# Reading a nanobody interface, one edit at a time

The target is a DUF4019 domain-containing protein from Trinickia symbiotica. Its sequence, numbered from the first residue shown: MRGITGISRVVGACMFAALSTIAHGAEAGASADELLGDATLLLQQIDAGQYATVWQETATFVRAKFTADGFANGLSQSRKAVGAVDHRGWASVTRLIFSHDKAIPDGLYANVDYATWLTDGRVVYEMVSFQLGSDGRWYFTGYAPRLNQGAAPQARVDQKSAQ

The binder is a nanobody, also numbered sequentially along its chain rather than by an antibody scheme. The starting sequence: QVQLVESVGGLVQPGDSLRLSCAASGPTSIFLYMAWFRQVPGKEREFVSHISRDGSTNYADSVEGRFTISRDSAKRTVYLQMNTLAPEDTAAYYCAASRGFGPVARRPEQYYSWGQGTLVTVSS

Here is the predicted structure of the unmutated complex.
Amino acid sequence: MRGITGISRVVGACMFAALSTIAHGAEAGASADELLGDATLLLQQIDAGQYATVWQETATFVRAKFTADGFANGLSQSRKAVGAVDHRGWASVTRLIFSHDKAIPDGLYANVDYATWLTDGRVVYEMVSFQLGSDGRWYFTGYAPRLNQGAAPQARVDQKSAQ
Amino acid sequence: QVQLVESVGGLVQPGDSLRLSCAASGPTSIFLYMAWFRQVPGKEREFVSHISRDGSTNYADSVEGRFTISRDSAKRTVYLQMNTLAPEDTAAYYCAASRGFGPVARRPEQYYSWGQGTLVTVSS
Repeated sequence: MRGITGISRVVGACMFAALSTIAHGAEAGASADELLGDATLLLQQIDAGQYATVWQETATFVRAKFTADGFANGLSQSRKAVGAVDHRGWASVTRLIFSHDKAIPDGLYANVDYATWLTDGRVVYEMVSFQLGSDGRWYFTGYAPRLNQGAAPQARVDQKSAQ
Repeated sequence: QVQLVESVGGLVQPGDSLRLSCAASGPTSIFLYMAWFRQVPGKEREFVSHISRDGSTNYADSVEGRFTISRDSAKRTVYLQMNTLAPEDTAAYYCAASRGFGPVARRPEQYYSWGQGTLVTVSS
């Protein structure tokens, strides 16, 4: 198969596309591996109620909005709403640049999104967010559990009544 | 689970006002943000506004100055006052809430619960 360029090269290009896919995953994976490790540890700390530790790893603009006790209470309430976790499955990593957002300071951010299996058989989605600090480290900014990955509403809502 | 129900929307004329409400079936005190989004068929859901538990508000540029988000925690209700409506505001409007902790961006994937949506039509 190597050295064939014609239509087999489209298949060979699929092998190159597989390398490109590996490169995309590996390049994002190399940087994503550090971030996934940070997110895994953070979720373990949240599961264990270690909110003082999470507080120390939290971005300064977030800490400016809370007392340490208010932070622990708010994060605990958010986590308790999920319930008992059986295991966490696959995750996706998204990097975001915020600029001129009224609620979010400018800079580089990352979201790590998990599919989470609960002990009662439900699957929920947990997003952990981070800000890249000037020291090159990722700092926690938010935890967003939700029922659906896409959160798409039903399409057939009351169009007739609105007309 | 918490259910969100929007008020009935409407058919209005350009320049008119309309107030939407969104009632929650459970305690909204566990939500850090409640929000409004809108969607034109065939397009992605667009952020309109959100309000945090502490009352801080945020608006899309296209609606700032014309729309006002507010909430009544005792009634577990969030409101969207829409003034100076234009045909470009025609959309299905969705209420949303986040059980998330920390600042929530303008992205729909950060919202936990969604209403069924309600249609607002501004005639052209």

Every structure and binding effect described here is a computer prediction; none has been measured.

## 1. N58R and G102N

The starting nanobody is the first reference. What happens if N58 in CDR2 becomes arginine and G102 in CDR3 becomes asparagine?

The double mutant is inferior by the score, and the reference stays. Neither it nor the starting nanobody settles into a trustworthy position on the target, so no contact can be credited or blamed. N58R adds bulk and positive charge; G102N puts a polar side chain where glycine had none. Either change might hurt, and the pair cannot say which.

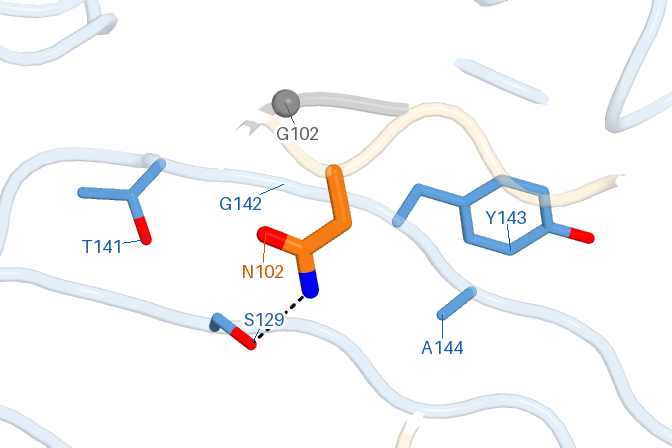
Close-up of G102N, with the old side chain in gray, the new one in orange and target residues S129, T141, G142, Y143 and A144 in blue. In every panel, a dashed line is a polar contact in that particular model; the discussion ignores those that don't recur across predictions.

## 2. G100I and Y112R

Both edits fall in CDR3. G100I gives a bare glycine a branched, greasy side chain, and Y112R trades an aromatic ring for a long, positively charged one. Does the starting nanobody gain from them?

No: predicted affinity decreases, and the starting nanobody remains the reference. The placement is again too uncertain to read contacts before or after the change. One possible reason is the loss of the aromatic ring at 112, though G100I changes at the same time and could be responsible.

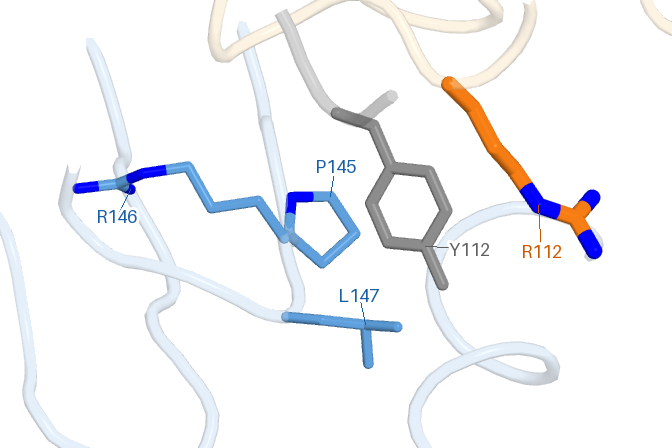
Close-up of Y112R, with target residues P145, R146 and L147.

## 3. N58F

Now a single edit. N58 in CDR2 is small and polar; phenylalanine is large, flat and greasy. Is the exchange worth making?

The calculation is indifferent: the mutant scores about the same as the reference, which is kept. With no dependable placement for either version, there is no contact to show that the new ring finds a partner on the target. Added greasy surface is useful only if it has something to rest against, which may be what is missing here.

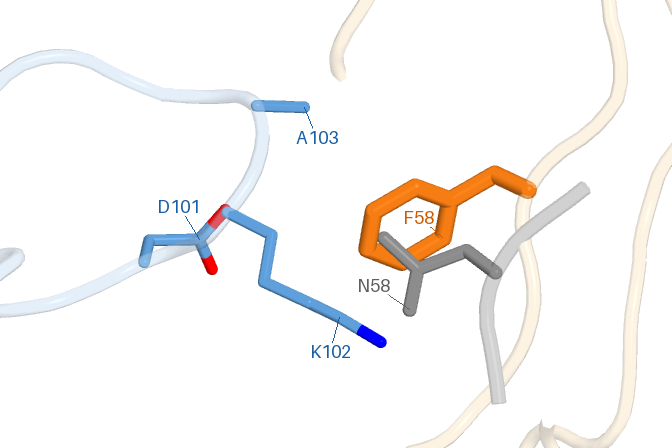
Close-up of N58F, with target residues D101, K102 and A103.

## 4. R99F and P103K

At the start of CDR3, R99F replaces a positive charge with an aromatic ring. Four positions on, P103K does nearly the reverse, replacing a rigid, nonpolar residue with a flexible, charged one. How does the pair fare?

It is disfavored by the calculation, so the starting nanobody is still the reference. The model does not place either version reliably, and the contacts explain nothing. The lysine may be costly if position 103 prefers a nonpolar side chain, but the two edits are not separated.

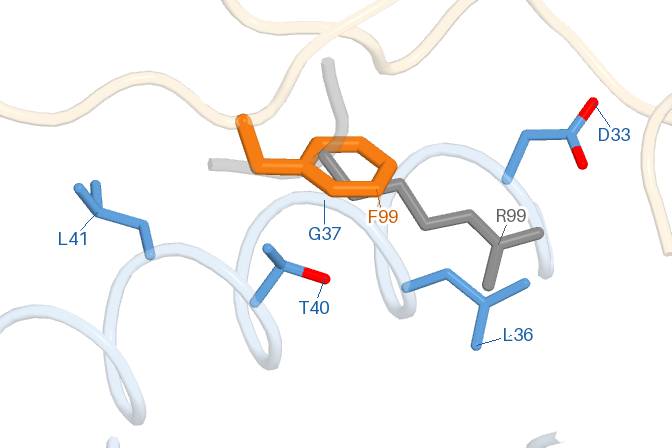
Close-up of R99F, with the old binder laid onto the new pose and target residues D33, L36, G37, T40 and L41.

## 5. F101N and R107G

F101 sits near the middle of CDR3 and carries a large aromatic ring. What if it becomes asparagine, a small polar residue, while R107 further along the loop is cut back to glycine?

The double mutant is predicted to be damaging, and the reference does not change. Neither version has a believable docked position, so the reason has to come from general chemistry: asparagine cannot replace the greasy surface of phenylalanine. R107G also removes a charge and a whole side chain, so the blame may be shared.

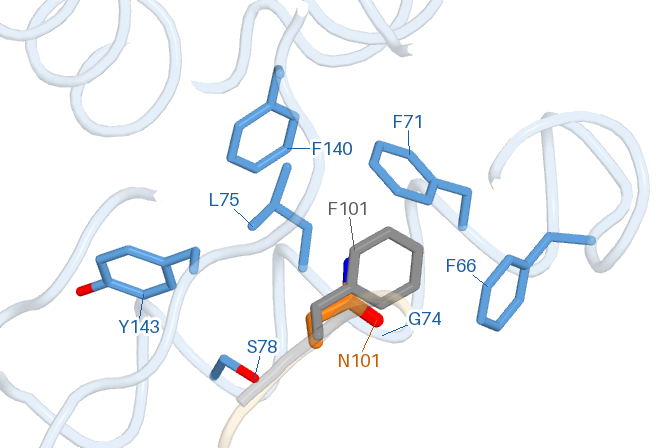
Close-up of F101N, with target residues F66, F71, G74, L75, S78, F140 and Y143.

## 6. F101D and R106H

Suppose position 101 takes a negative charge instead, as aspartate, and R106 becomes histidine, which is shorter and much less reliably charged. Does the nanobody improve?

Predicted affinity decreases, and the starting nanobody stays in place. Contacts cannot be trusted on either side of the comparison. An acid is a poor stand-in for an aromatic ring wherever the surroundings are greasy, which would fit this result; weakening the charge at 106 is an equally open explanation.

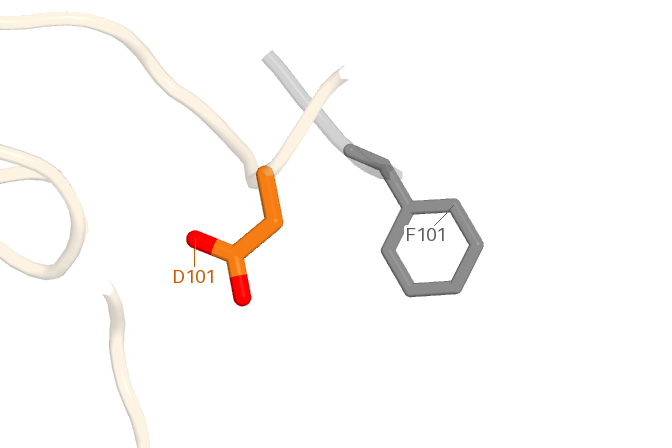
Close-up of F101D, with the old binder laid onto the new pose; no target residue is close enough to be drawn.

## 7. F101Y

Tyrosine is phenylalanine plus one hydroxyl group. Can F101 accept so small an edit when nothing else changes?

Even this mutant is inferior by the score, so F101 stays in the reference. The docked position remains unreliable, but the comparison is clean: the aromatic ring is kept and only a polar group is added. The likeliest reading is that the hydroxyl is unwelcome, perhaps because it has to give up water without finding a good partner.

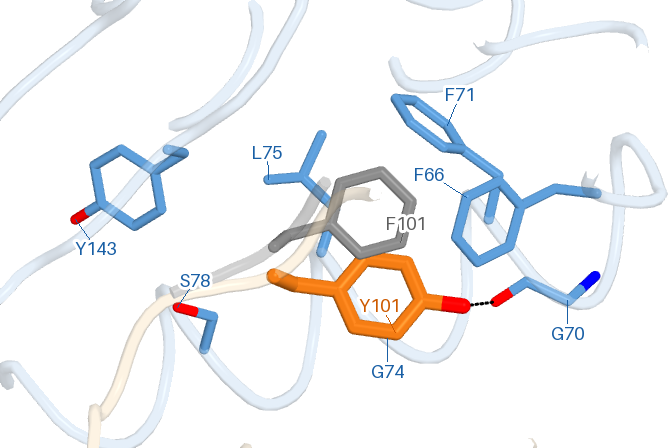
Close-up of F101Y, with target residues F66, G70, F71, G74, L75, S78 and Y143.

## 8. F101L and Y112N

Leucine is greasy like phenylalanine but smaller and without a ring. Here it replaces F101, while Y112 near the end of CDR3 becomes asparagine. Is greasiness at 101 enough?

Not in this combination: the calculation disfavors the mutant, and the starting nanobody is retained. No firm contacts exist for either version. Both edits remove an aromatic ring, which may be the common fault, but this mutant cannot show whether one loss matters more than the other.

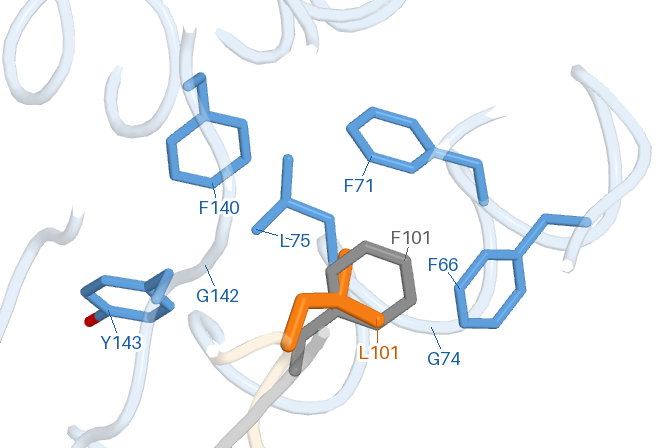
Close-up of F101L, with target residues F66, F71, G74, L75, F140, G142 and Y143.

## 9. F101P and Y112N

Keep Y112N, but put proline at 101. Proline is nonpolar, yet it is compact and restricts the backbone. Does that serve the loop better?

The double mutant still scores below the reference, which is unchanged. Its placement is as doubtful as before, leaving no contacts to interpret. As in the previous mutant, two aromatic rings disappear together, a plausible reason for the loss, with the stiffer backbone as a further complication.

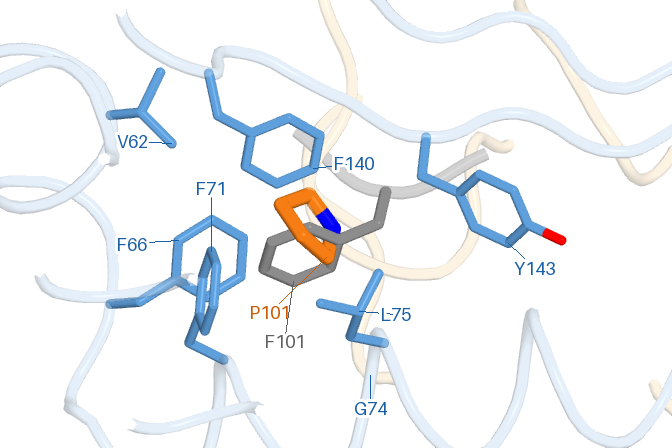
Close-up of F101P, with target residues V62, F66, F71, G74, L75, F140 and Y143.

## 10. R99A and Y112W

This pair trims R99 to alanine and enlarges the ring at 112 from tyrosine to tryptophan. What does the starting nanobody make of it?

The double mutant is far superior by the score and becomes the new reference, carrying A99 and W112. It also has a predicted position that can be read with confidence. W112 lies against the target's P145, R146 and L147, and the backbone of A99 hydrogen-bonds to the target's S78. Tryptophan's broad aromatic surface suits such a patch, but the edits arrive together, so the credit belongs to the pair.

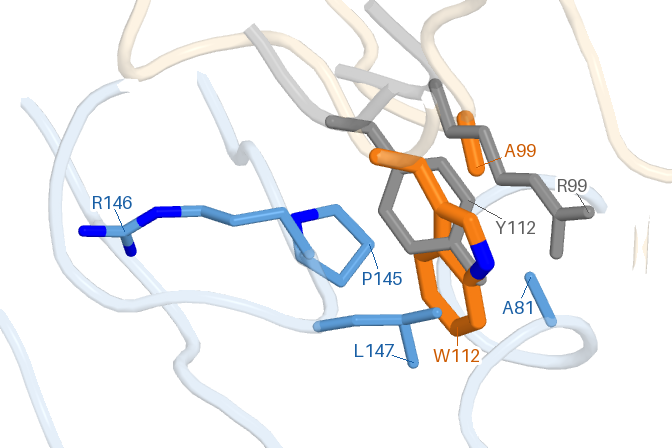
Close-up of Y112W and R99A, with target residues A81, P145, R146 and L147.

## 11. F101L

With a readable interface, position 101 can be asked about again. F101 nestles among the target's F66, F71, G74 and L75, and its backbone hydrogen-bonds to the backbone of the target's Y143. Will leucine do the same job?

The mutant is predicted to be strongly damaging, far below the reference, and F101 is kept. Yet L101 keeps every one of those contacts, and as the pose shifts, the binder's L32 even gains one with the target's G74. The contact list therefore does not explain the drop. A smaller side chain without a ring may simply fill the greasy site less well.

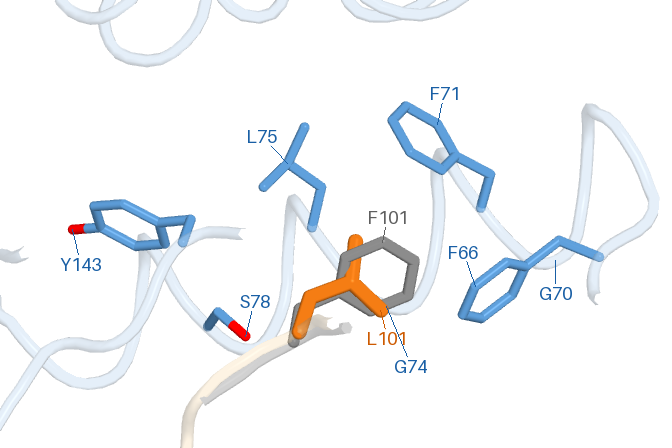
Close-up of F101L, with target residues F66, G70, F71, G74, L75, S78 and Y143.

## 12. N58Y

In the present reference, N58 has no lasting contact with the target. Would tyrosine, with both a ring and a hydroxyl, make better use of the position?

The edit is predicted to be advantageous, and Y58 joins the reference. The new side chain rests on the target's K102 and A103. The pose shifts too, and the backbone of the neighboring Y59 gains a hydrogen bond to K102. A larger aromatic side chain plausibly reaches a surface that asparagine leaves alone. Phenylalanine brought no such gain earlier, but it was tried on a reference without a dependable pose.

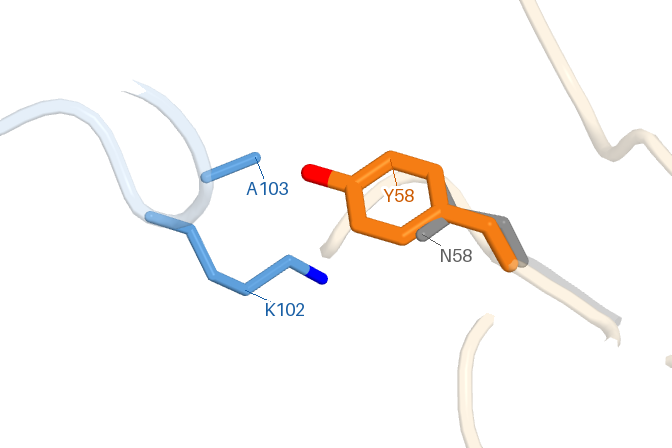
Close-up of N58Y, with target residues K102 and A103.

## 13. L32S and R106G

L32 in CDR1 leans on the target's Q77 and S78. R106 in CDR3 forms a salt bridge with the target's D101. What if the first becomes serine and the second glycine?

Predicted affinity falls by a large margin, and the reference keeps L32 and R106. Both new residues lose steady contact with the target. The pose moves, and the backbone of G100 picks up a hydrogen bond to the target's S78, which evidently does not make up for the damage. Losing the positive charge opposite D101 is a sensible suspect, but the loss of leucine's greasy surface cannot be ruled out.

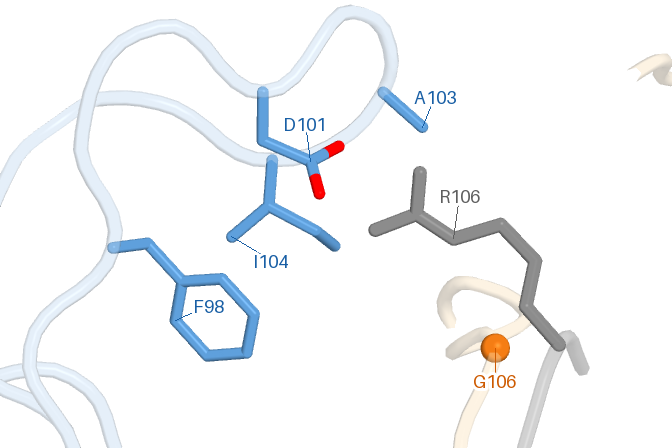
Close-up of R106G, with target residues F98, D101, A103 and I104.

## 14. V104F and R107F

V104 only grazes the target's A103 and I104, and R107 has no steady partner. What happens when both CDR3 positions become phenylalanine?

The calculation favors the double mutant, which becomes the reference with F104 and F107. F104 now sits among the target's F98, I104, S129 and T141, while F107 also rests on F98. There is a price: the pose shifts, Y58 loses its contacts with K102 and A103, and Y59 loses its hydrogen bond to K102. The new aromatic surface near F98 probably outweighs this, though the pair does not reveal each ring's share.

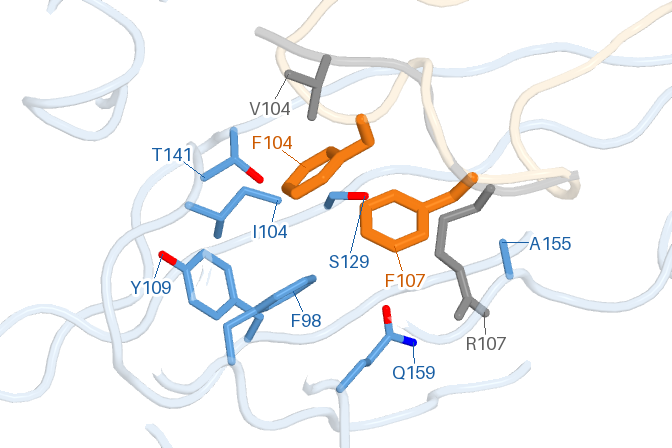
Close-up of V104F and R107F, with target residues F98, I104, Y109, S129, T141, A155 and Q159.

## 15. F107W and P108L

If one ring at 107 is useful, is a larger one more so? This mutant puts tryptophan there and changes the neighboring P108, which touches nothing steadily, to leucine.

The pair is tolerated, with a score about level with the reference, so F107 and P108 stay. W107 keeps the contact with the target's F98 and adds I104; L108 makes only a fleeting contact with A152. The extra reach brings no predicted benefit, perhaps because phenylalanine already covers the useful greasy surface.

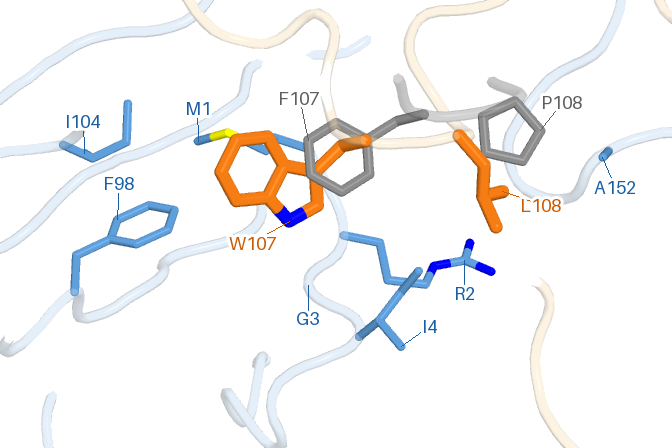
Close-up of F107W and P108L, with target residues M1, R2, G3, I4, F98, I104 and A152.

## 16. S29T and F107M

Finally, does 107 need a ring at all? Methionine is greasy but flexible and not aromatic. It comes with S29T in CDR1, a modest edit that adds one methyl group.

This mutant also scores about the same as the reference, which is left unchanged. M107 still rests on the target's F98, while T29 gives up the light touch that S29 had with Q77. Greasy character may matter more than aromaticity at 107, although a small effect from S29T could be hiding in the balance.

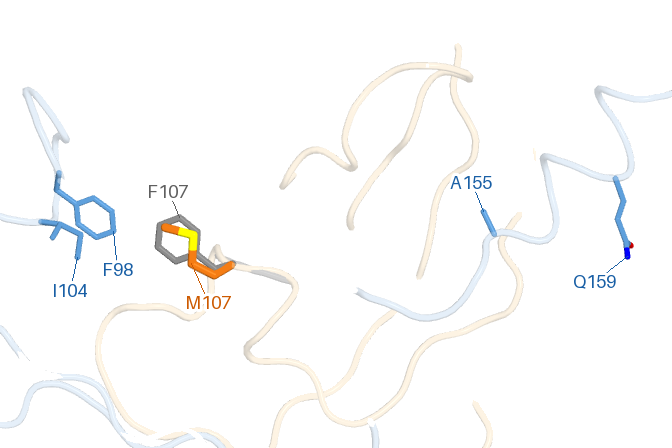
Close-up of F107M, with target residues F98, I104, A155 and Q159.

The best design overall is therefore the mutant that introduced F104 and F107. Relative to the starting nanobody it carries N58Y, R99A, V104F, R107F and Y112W, and its predicted interface is confident. Its sequence: QVQLVESVGGLVQPGDSLRLSCAASGPTSIFLYMAWFRQVPGKEREFVSHISRDGSTYYADSVEGRFTISRDSAKRTVYLQMNTLAPEDTAAYYCAASAGFGPFARFPEQYWSWGQGTLVTVSS

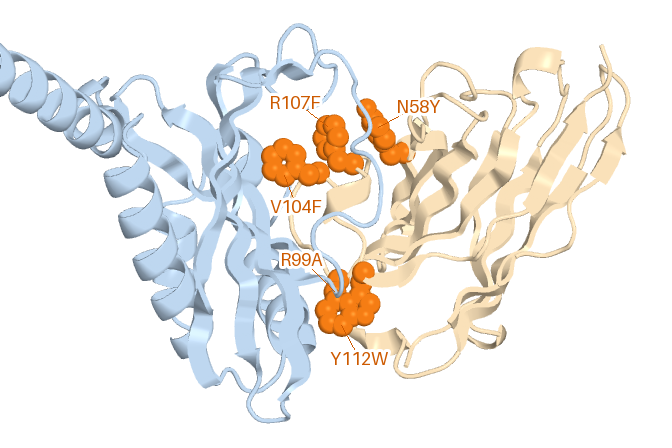
The whole final complex, with the target in pale blue, the binder in pale orange and the side chains that differ from the start as orange spheres.

## What this target wants from a binder

The predictions favor a CDR3 rich in greasy and aromatic side chains. Binder position 101 has the clearest preference: phenylalanine, set among the target's F66, F71, G74 and L75. Tyrosine and leucine each score lower there as single edits, and asparagine, aspartate and proline do so in pairs.

At 112, tryptophan is the favored choice, lying against the target's A81, P145, R146 and L147. Its gain arrived with R99A, so the credit stays shared. Arginine and asparagine at 112 appeared only in losing pairs. Phenylalanine at 104 suits the surroundings of the target's F98 and I104, again as half of a pair. Position 107 looks more forgiving, since phenylalanine, tryptophan and methionine all rest on F98 with similar scores.

Charge helps where it has a partner. R106 faces the target's D101, and both mutants that replaced it scored worse, each alongside another edit. The binder's D61 and E64 form salt bridges with the target's K102 in the final model, so keeping those acids is sensible, though neither was tested. L32, now against the target's S78, is also best kept greasy, with the same caution about paired edits.

Position 58 is less settled: tyrosine helped when introduced, but its contacts vanish in the final pose. Above all, the predictions advise against polar or smaller replacements at 101, and against giving up the positive charge at 106.